Student: A lone cysteine sits in a loop beside an otherwise helical site on our target, a TusA family sulfurtransferase.

The target sequence is MNRTQEASILRHDKPGERPDVTLDLRGVKCPMTFVRVKLALDKMNPDQHLEVLLDSGEAMHNVPRSIKEEGHRILKVEKSFGNSFSLLIQRNGEA

The starting minibinder is SPEDEAIYQKIKGQFETLVRTLREDLAQLRREGASLAERLRYARVAKEAIVVLARRIPSPRLRRELLEAAERVYREIVREEIRLAAQ

Predicted structure:
């Protein structure tokens, strides 16, 4: 279990958009970005929200595509600090 | 075709990187005291990610080749994790 504690404490200065889980994958190389997202979603309940922080570039092409291919929903994409991006993902309803 | 082979070689490289990282991450999980169940879950999720990558290979033959290699590696990893838990 190599998901760090920092993913769960990144930020919560936006009331009303607090995700159930936050995962910071800046600095993580593909394809491990996708693996880490899948691990987090696998532990979550259906319909819960995951926020993922990603670097621009290859991860922003591959992670959203892979998430949609597995039936999860991307609810929001926002540009974040330092040319990174924040994805808000809703885990699909499958148990 | 040359295009199909290039796509395959890129995805094979990603697979090889994933396997190396998976073995390293499992070793770290063992050092952190993660249970066998947690480690096997990680391995399963990693294999699922390989299947997603393999779907992107256009050639059915090359796709099958990668999937067979992935299954073989996965079984080896699971067997080793179980063996280490029995120590």
């Amino acid at each position: 279990m190599n998901r760090t504690q920092e993913a769960s404490i990144l930020r919560h200065d936006k009331p009303g958009e607090r995700p159930d889980v936050t995962l910071d994958l800046r600095g993580v190389k593909c394809p491990m970005t996708f693996v880490r997202v899948k691990l987090a979603l696998d532990k979550m309940n259906p319909d819960q929200h995951l926020e993922v922080l990603l670097d621009s570039g290859e991860a922003m092409h591959n992670v959203p595509r892979s998430i949609k291919e597995e039936g999860h929903r991307i609810l929001k994409v926002e540009k974040s600090f330092g040319n990174s991006f924040s994805l808000l993902i809703q885990r699909n309803g499958e148990a | 075709s040359p295009e199909d082979e290039a796509i395959y070689q890129k995805i094979k490289g990603q697979f090889e990187t994933l396997v190396r990282t998976l073995r390293e991450d499992l070793a770290q999980l063992r050092r952190e005291g993660a249970s066998l169940a947690e480690r096997l879950r990680y391995a399963r999720v990693a294999k699922e990610a390989i299947v997603v990558l393999a779907r992107r290979i256009p050639s059915p033959r090359l796709r099958r080749e990668l999937l067979e290699a992935a299954e073989r590696v996965y079984r080896e990893i699971v067997r080793e994790e179980i063996r280490l838990a029995a120590q």

Tutor: Every structure and change in binding here comes from computation, not measurement. Let's flag target residues as such; all others are the binder's.

Student: The first trial is T17->V + L29->V + V52->L. Only V52 reaches the target, grazing its F34. Would you call the result stronger or weaker?

Tutor: Weaker, by prediction. L52 still grazes target F34, so the contacts don't explain it.

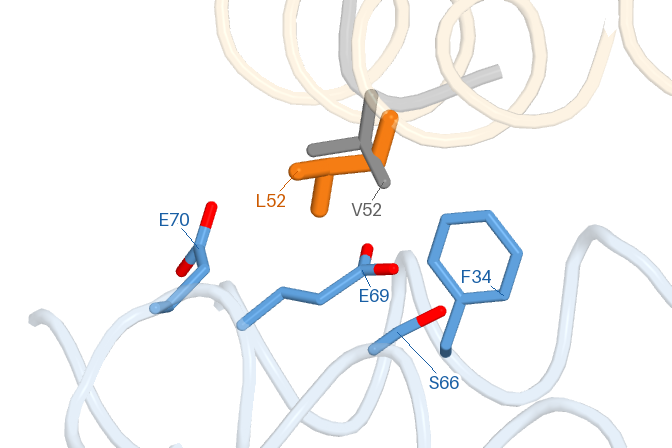
V52->L near target F34, S66, E69 and E70, with the old side chain gray, the new orange and target residues blue. The close-ups each come from a single predicted structure, whose polar contacts are dashed; the text goes by what most predictions agree on, which may be fewer bonds.

Student: On helix 2, Y42 touches target V35 and L39, V45 target K38 and L39, and A49 target F34. Where does Y42->D + V45->W + A49->Y land against the starting design?

Tutor: Below it, with no reliable pose predicted. The new rings may crowd the target's helix.

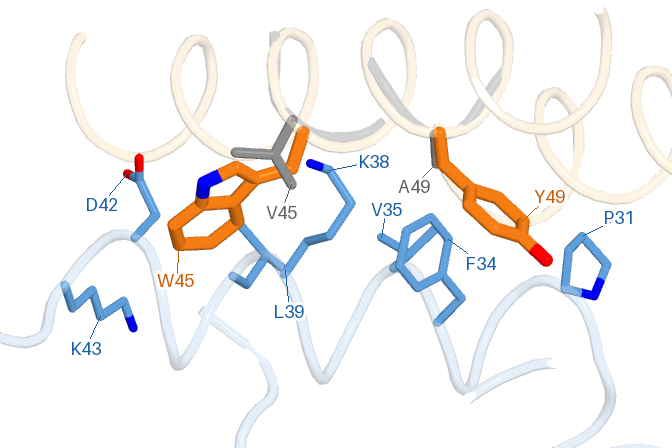
A49->Y and V45->W, overlaid on the earlier pose, near target F34, K38 and L39.

Student: Q14 grazes target P31 and E58, L18 meets target P31 and M32, and L53 also meets that proline. Does Q14->W + L18->I + L53->F affect binding?

Tutor: Predicted binding improves, making this the working design. In a shifted pose, W14 covers target P31 and hydrogen-bonds to target C30's backbone, I18 adds target K29, and F53 meets target C30. Rings may suit this loop, though no mutation is isolated.

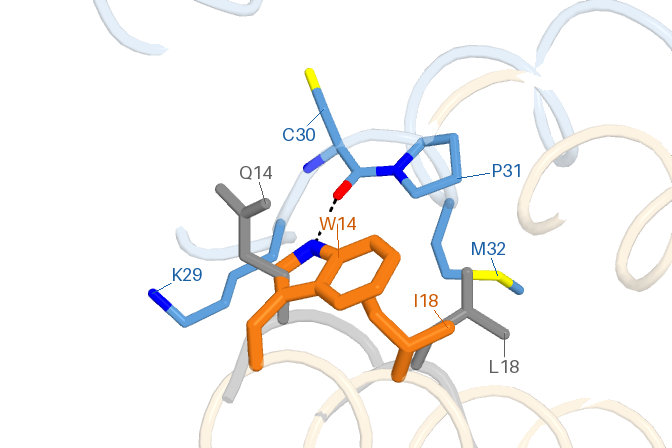
L18->I and Q14->W by target K29 through M32, with the old binder overlaid on the new pose.

Student: E38 salt-bridges target K43, V45 touches target V35 and K38, and A49 target P31. Does E38->W + V45->Y + A49->F make the binder stickier?

Tutor: No, far less sticky in the model, with no dependable pose. Crowding and the lost charge could both contribute.

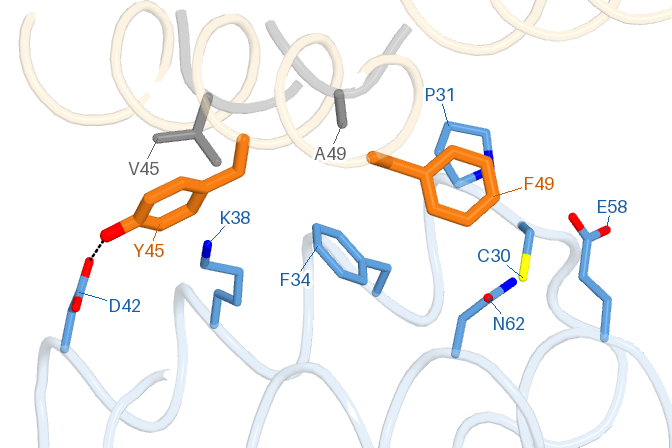
V45->Y and A49->F near target P31, F34 and K38.

Student: T21 rests on target M32, and F53 on target C30. Does T21->L + F53->W damage the interface?

Tutor: Yes, binding is expected to suffer. L21 keeps its partner, but W53 only brushes target E58, perhaps being too large to settle.

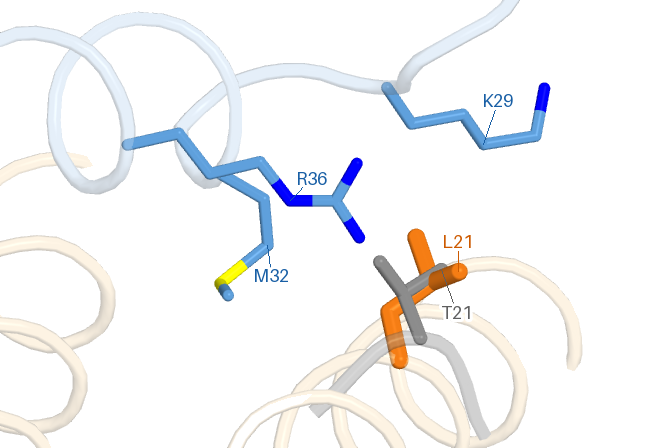
T21->L near target K29, M32 and R36.

Student: Neither I7 nor L66 steadily touches the target. Is the effect of I7->L + L66->Q positive, negative or null?

Tutor: Positive, as computed, so both join the working design. Neither makes steady contact, though L22 now reaches target M32. Any benefit seems indirect.

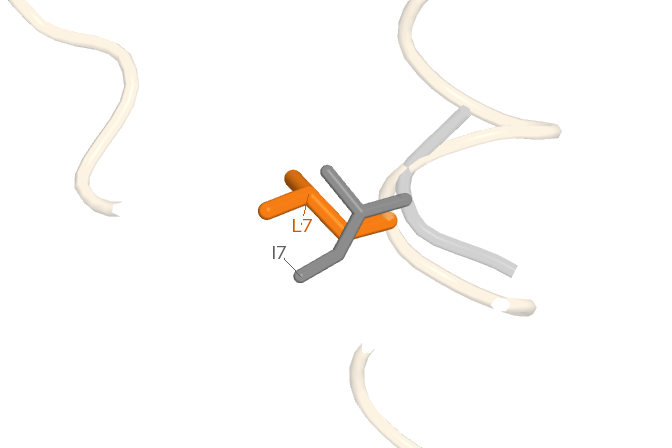
I7->L, with no target residue close enough to draw.

Student: D25 salt-bridges target R36, F53 touches target C30 and P31, and R56 sits near the like-charged target R65. Is D25->Q + F53->L + R56->I stronger or weaker?

Tutor: Far weaker, by prediction. The binder docks differently, with L53 on target V35 and L39. Losing the salt bridge may remove an anchor.

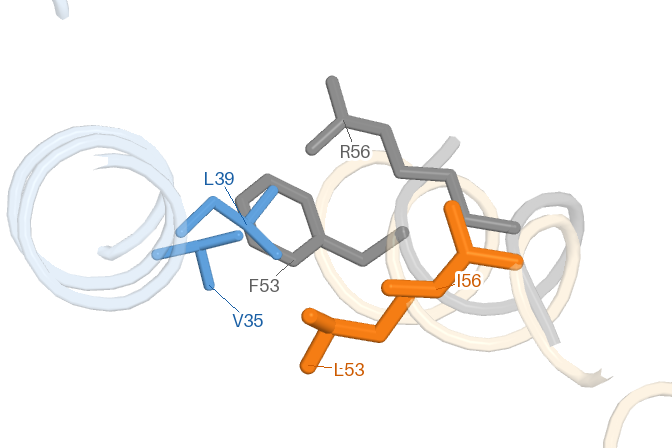
F53->L and R56->I near target V35 and L39, with the old binder overlaid on the new pose.

Student: D25 pairs with target R36, and A49 touches target P31. Where does D25->E + A49->T land?

Tutor: Far below the working design in predicted binding. The bridge survives and T49 adds target F34 and V35, but I18 and L22 leave target M32. Threonine's branch may wedge the surfaces apart.

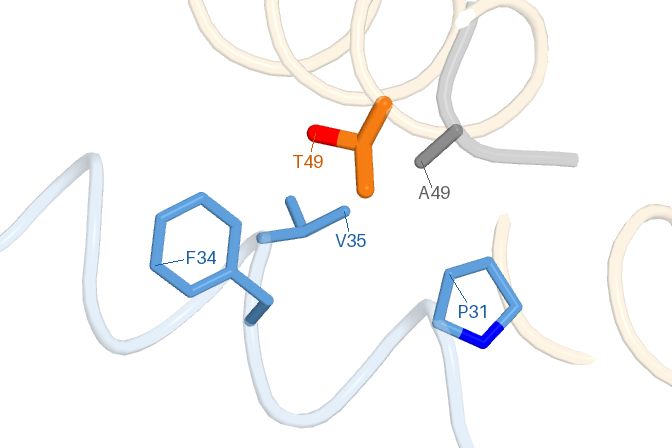
A49->T near target P31, F34 and V35.

Student: From those same contacts, does D25->H + A49->L affect binding?

Tutor: Modelled binding weakens greatly. L49 reaches target F34, V35 and K38, but the pose shifts, losing the bridge and W14's hydrogen bond. Position 49 probably needs to stay small.

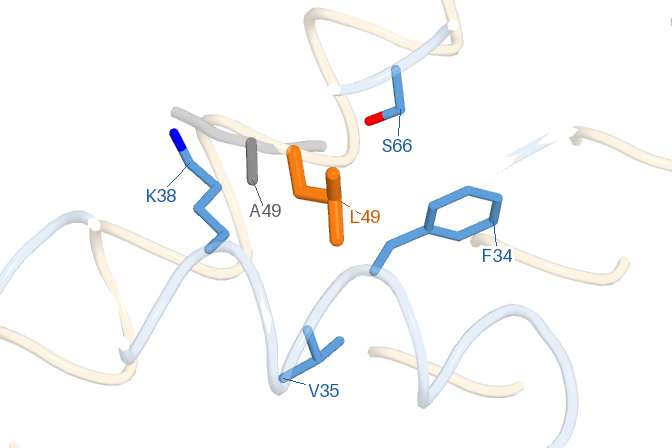
A49->L near target F34, V35 and K38, with the old binder overlaid on the new pose.

Student: W14 holds target C30 and P31, and D25 target R36. Is W14->Q + D25->E stickier?

Tutor: No, it's predicted to be less sticky. E25 keeps the bridge while Q14 has no steady partner, which suggests the missing ring matters.

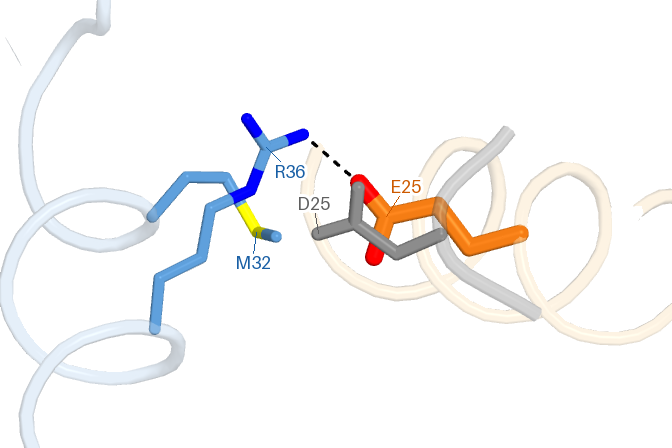
D25->E near target M32 and R36.

Student: Q9 and A34 lack steady contacts; V45 touches target V35, K38 and L39. Does Q9->R + A34->R + V45->I harm the interface?

Tutor: Yes, computed binding suffers. I45 trades target V35 for target D42, and R34, in a loop, approaches target K43, possibly repelling it.

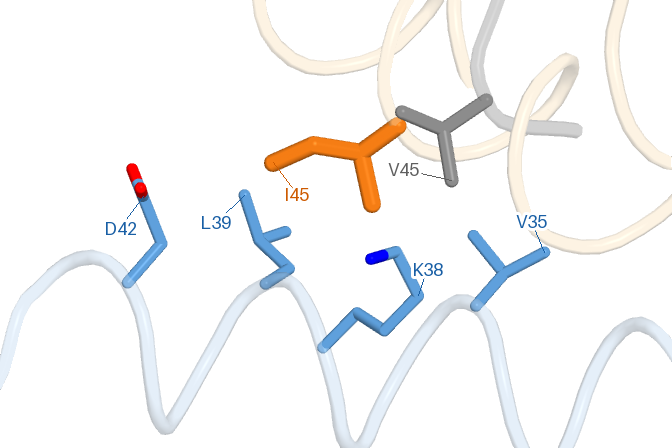
V45->I near target V35, K38, L39 and D42.

Student: L22 touches target M32, R41 salt-bridges target D42, and R56 neighbours target R65. What is the effect of L22->F + R41->I + R56->L on affinity?

Tutor: Strongly negative, by prediction. F22 adds target V35, but the bridge and W14's hydrogen bond vanish. Those losses may outweigh any relief from charge repulsion.

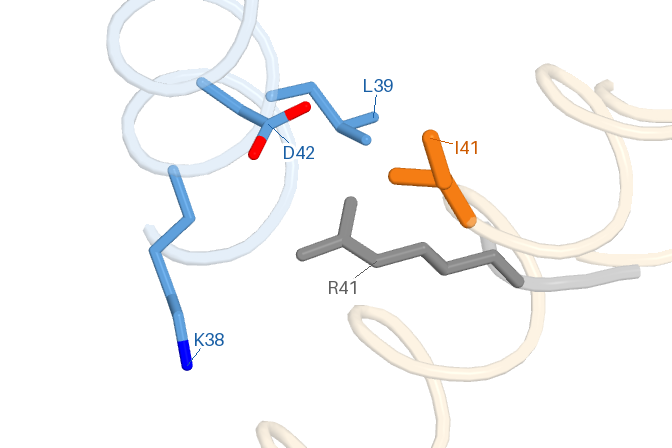
R41->I near target K38, L39 and D42.

Student: E38 pairs with target K43, and I50 skims target P31. Would E38->V + I50->L be stronger or weaker?

Tutor: Far weaker in the model. L50 still skims the proline, while V38 loses contact, making the missing charge pair the likelier cause.

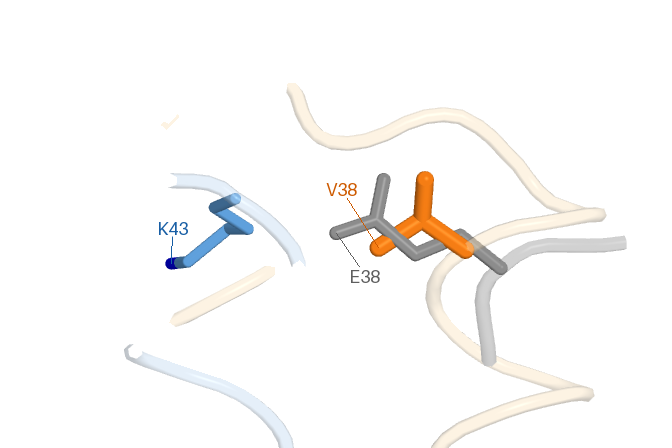
E38->V near target K43.

Student: D25 bridges to target R36, V45 touches target V35, K38 and L39, and A46 target M32 and V35. Where does D25->E + V45->Q + A46->G land?

Tutor: Far below the working design, with no convincing pose predicted. Glutamine may sit poorly against nonpolar partners, and glycine can loosen a helix.

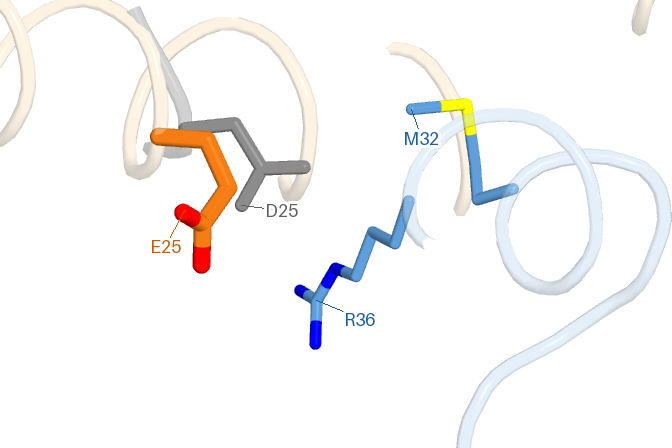
D25->E, overlaid on the earlier pose, near target M32 and R36.

Student: Y42 lies against target M32, V35 and L39; A27 and A70 have no steady partners. Does A27->E + Y42->H + A70->S affect binding?

Tutor: Predicted binding improves greatly, and the working design takes all three. Only H42 makes contact, with target L39. The pose shifts: K10 salt-bridges target E58, and W14 trades its hydrogen bond for packing against target C30 and E58. The smaller ring may permit this reseating, but it isn't tested alone.

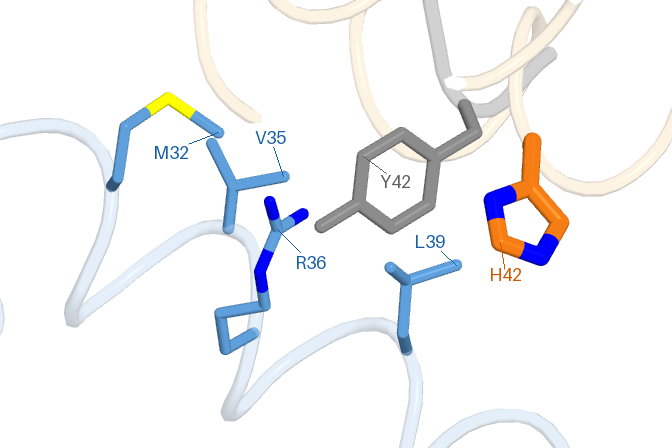
Y42->H near target M32, V35, R36 and L39.

Student: Now T17 touches target P31 and M32, R41 target L39, D42 and K43, and V52 target F34 and E70. Is T17->Y + R41->Y + V52->I stickier?

Tutor: No, far less sticky, as computed. Both tyrosines form hydrogen bonds, but I52 loses contact and the salt bridges to target D42 and E58 disappear, probably a poor exchange.

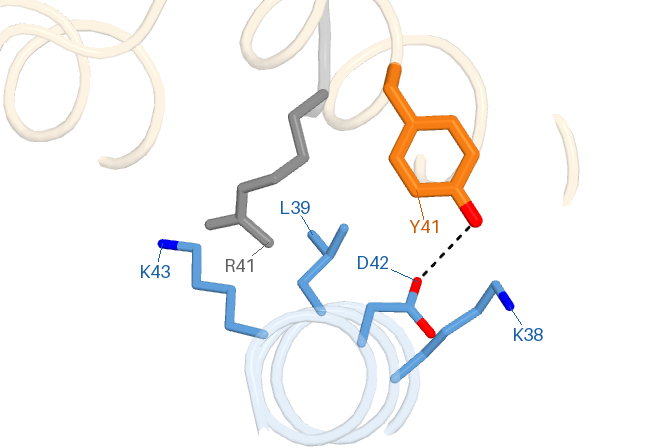
R41->Y near target K38, L39, D42 and K43.

Student: T17 and T21 share target M32. Does T17->E + T21->Y damage the interface?

Tutor: No, binding is expected to hold, though the working design stays unchanged. E17 keeps target P31 and Y21 target M32, suggesting some tolerance here.

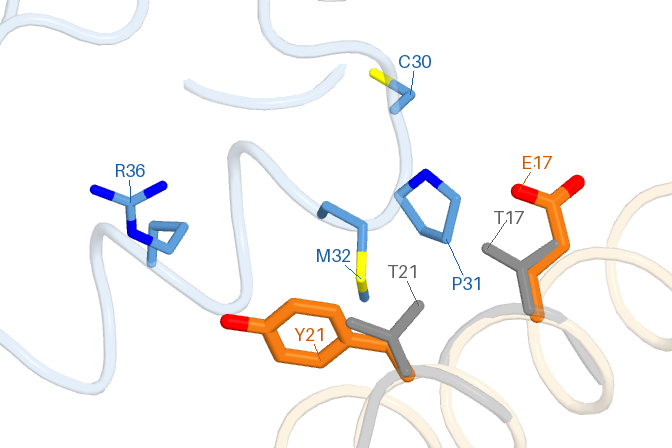
T17->E and T21->Y near target C30, P31, M32 and R36.

Student: W14 covers target C30, P31, E58 and N62. R56 hydrogen-bonds to target N62 and S66 and salt-bridges target E69. Is W14->F + R56->K positive, negative or null?

Tutor: Strongly negative for predicted affinity. F14 keeps only target C30 and P31, and K56 merely brushes target S66 and E69. Both replacements probably lack the necessary reach.

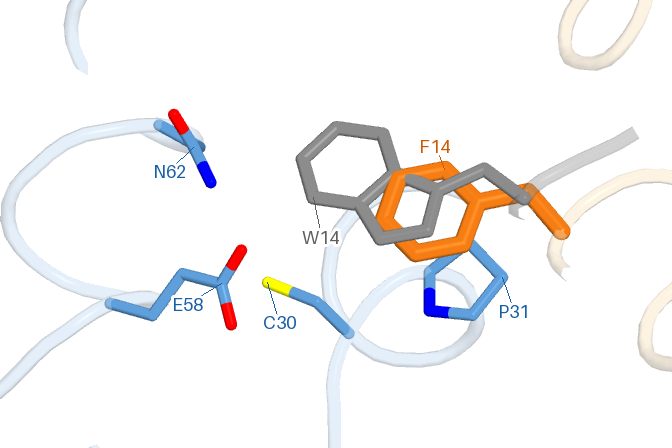
W14->F near target C30, P31, E58 and N62.

Student: W14 has those same partners, and F53 touches target P31, F34 and N62. Is W14->R + F53->W stronger or weaker?

Tutor: Weaker, by prediction. R14 salt-bridges target E58 and hydrogen-bonds to target C30's backbone, but W53 retains only target P31. The polar gains apparently don't replace the lost packing.

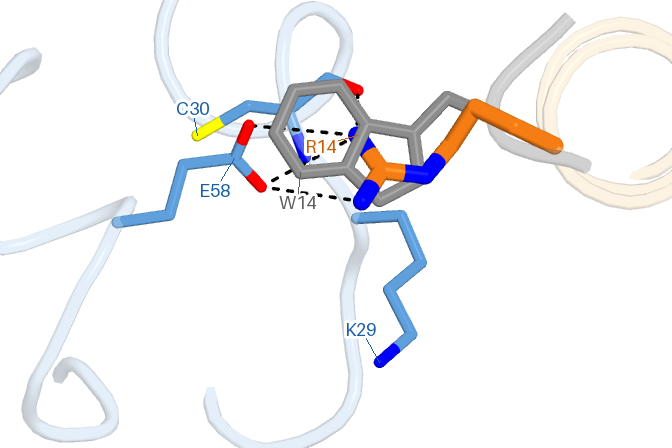
W14->R near target K29, C30 and E58, with the old binder overlaid on the new pose.

Student: Which design is best overall?

Tutor: The one combining Q14->W + L18->I + L53->F, I7->L + L66->Q, and A27->E + Y42->H + A70->S. It has a confidently modelled interface and is predicted to bind far better than the start.

Its sequence is SPEDEALYQKIKGWFETIVRTLREDLEQLRREGASLAERLRHARVAKEAIVVFARRIPSPRLRREQLEASERVYREIVREEIRLAAQ

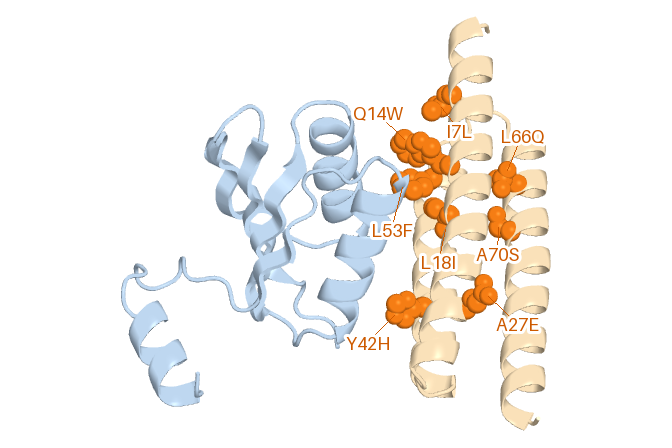
The final complex, target pale blue and binder pale orange, with side chains that differ from the start as orange spheres.

Student: So what does this target want from a binder?

Tutor: The predictions favor a nonpolar centre: W14, I18 and F53 around target P31, with compact V45, A49 and V52 along the helix bearing target F34 and L39, and H42 beside them. Around that, they favor complementary charges: K10 to target E58, D25 to target R36, R41 and R44 to target D42, E48 to target K38, and R56 to target E69.

Because mutations come in groups, lessons about single positions remain inferences. Still, the predictions argue against enlarging 45 or 49, replacing W14, putting tryptophan at 53, or trading salt bridges for uncharged side chains.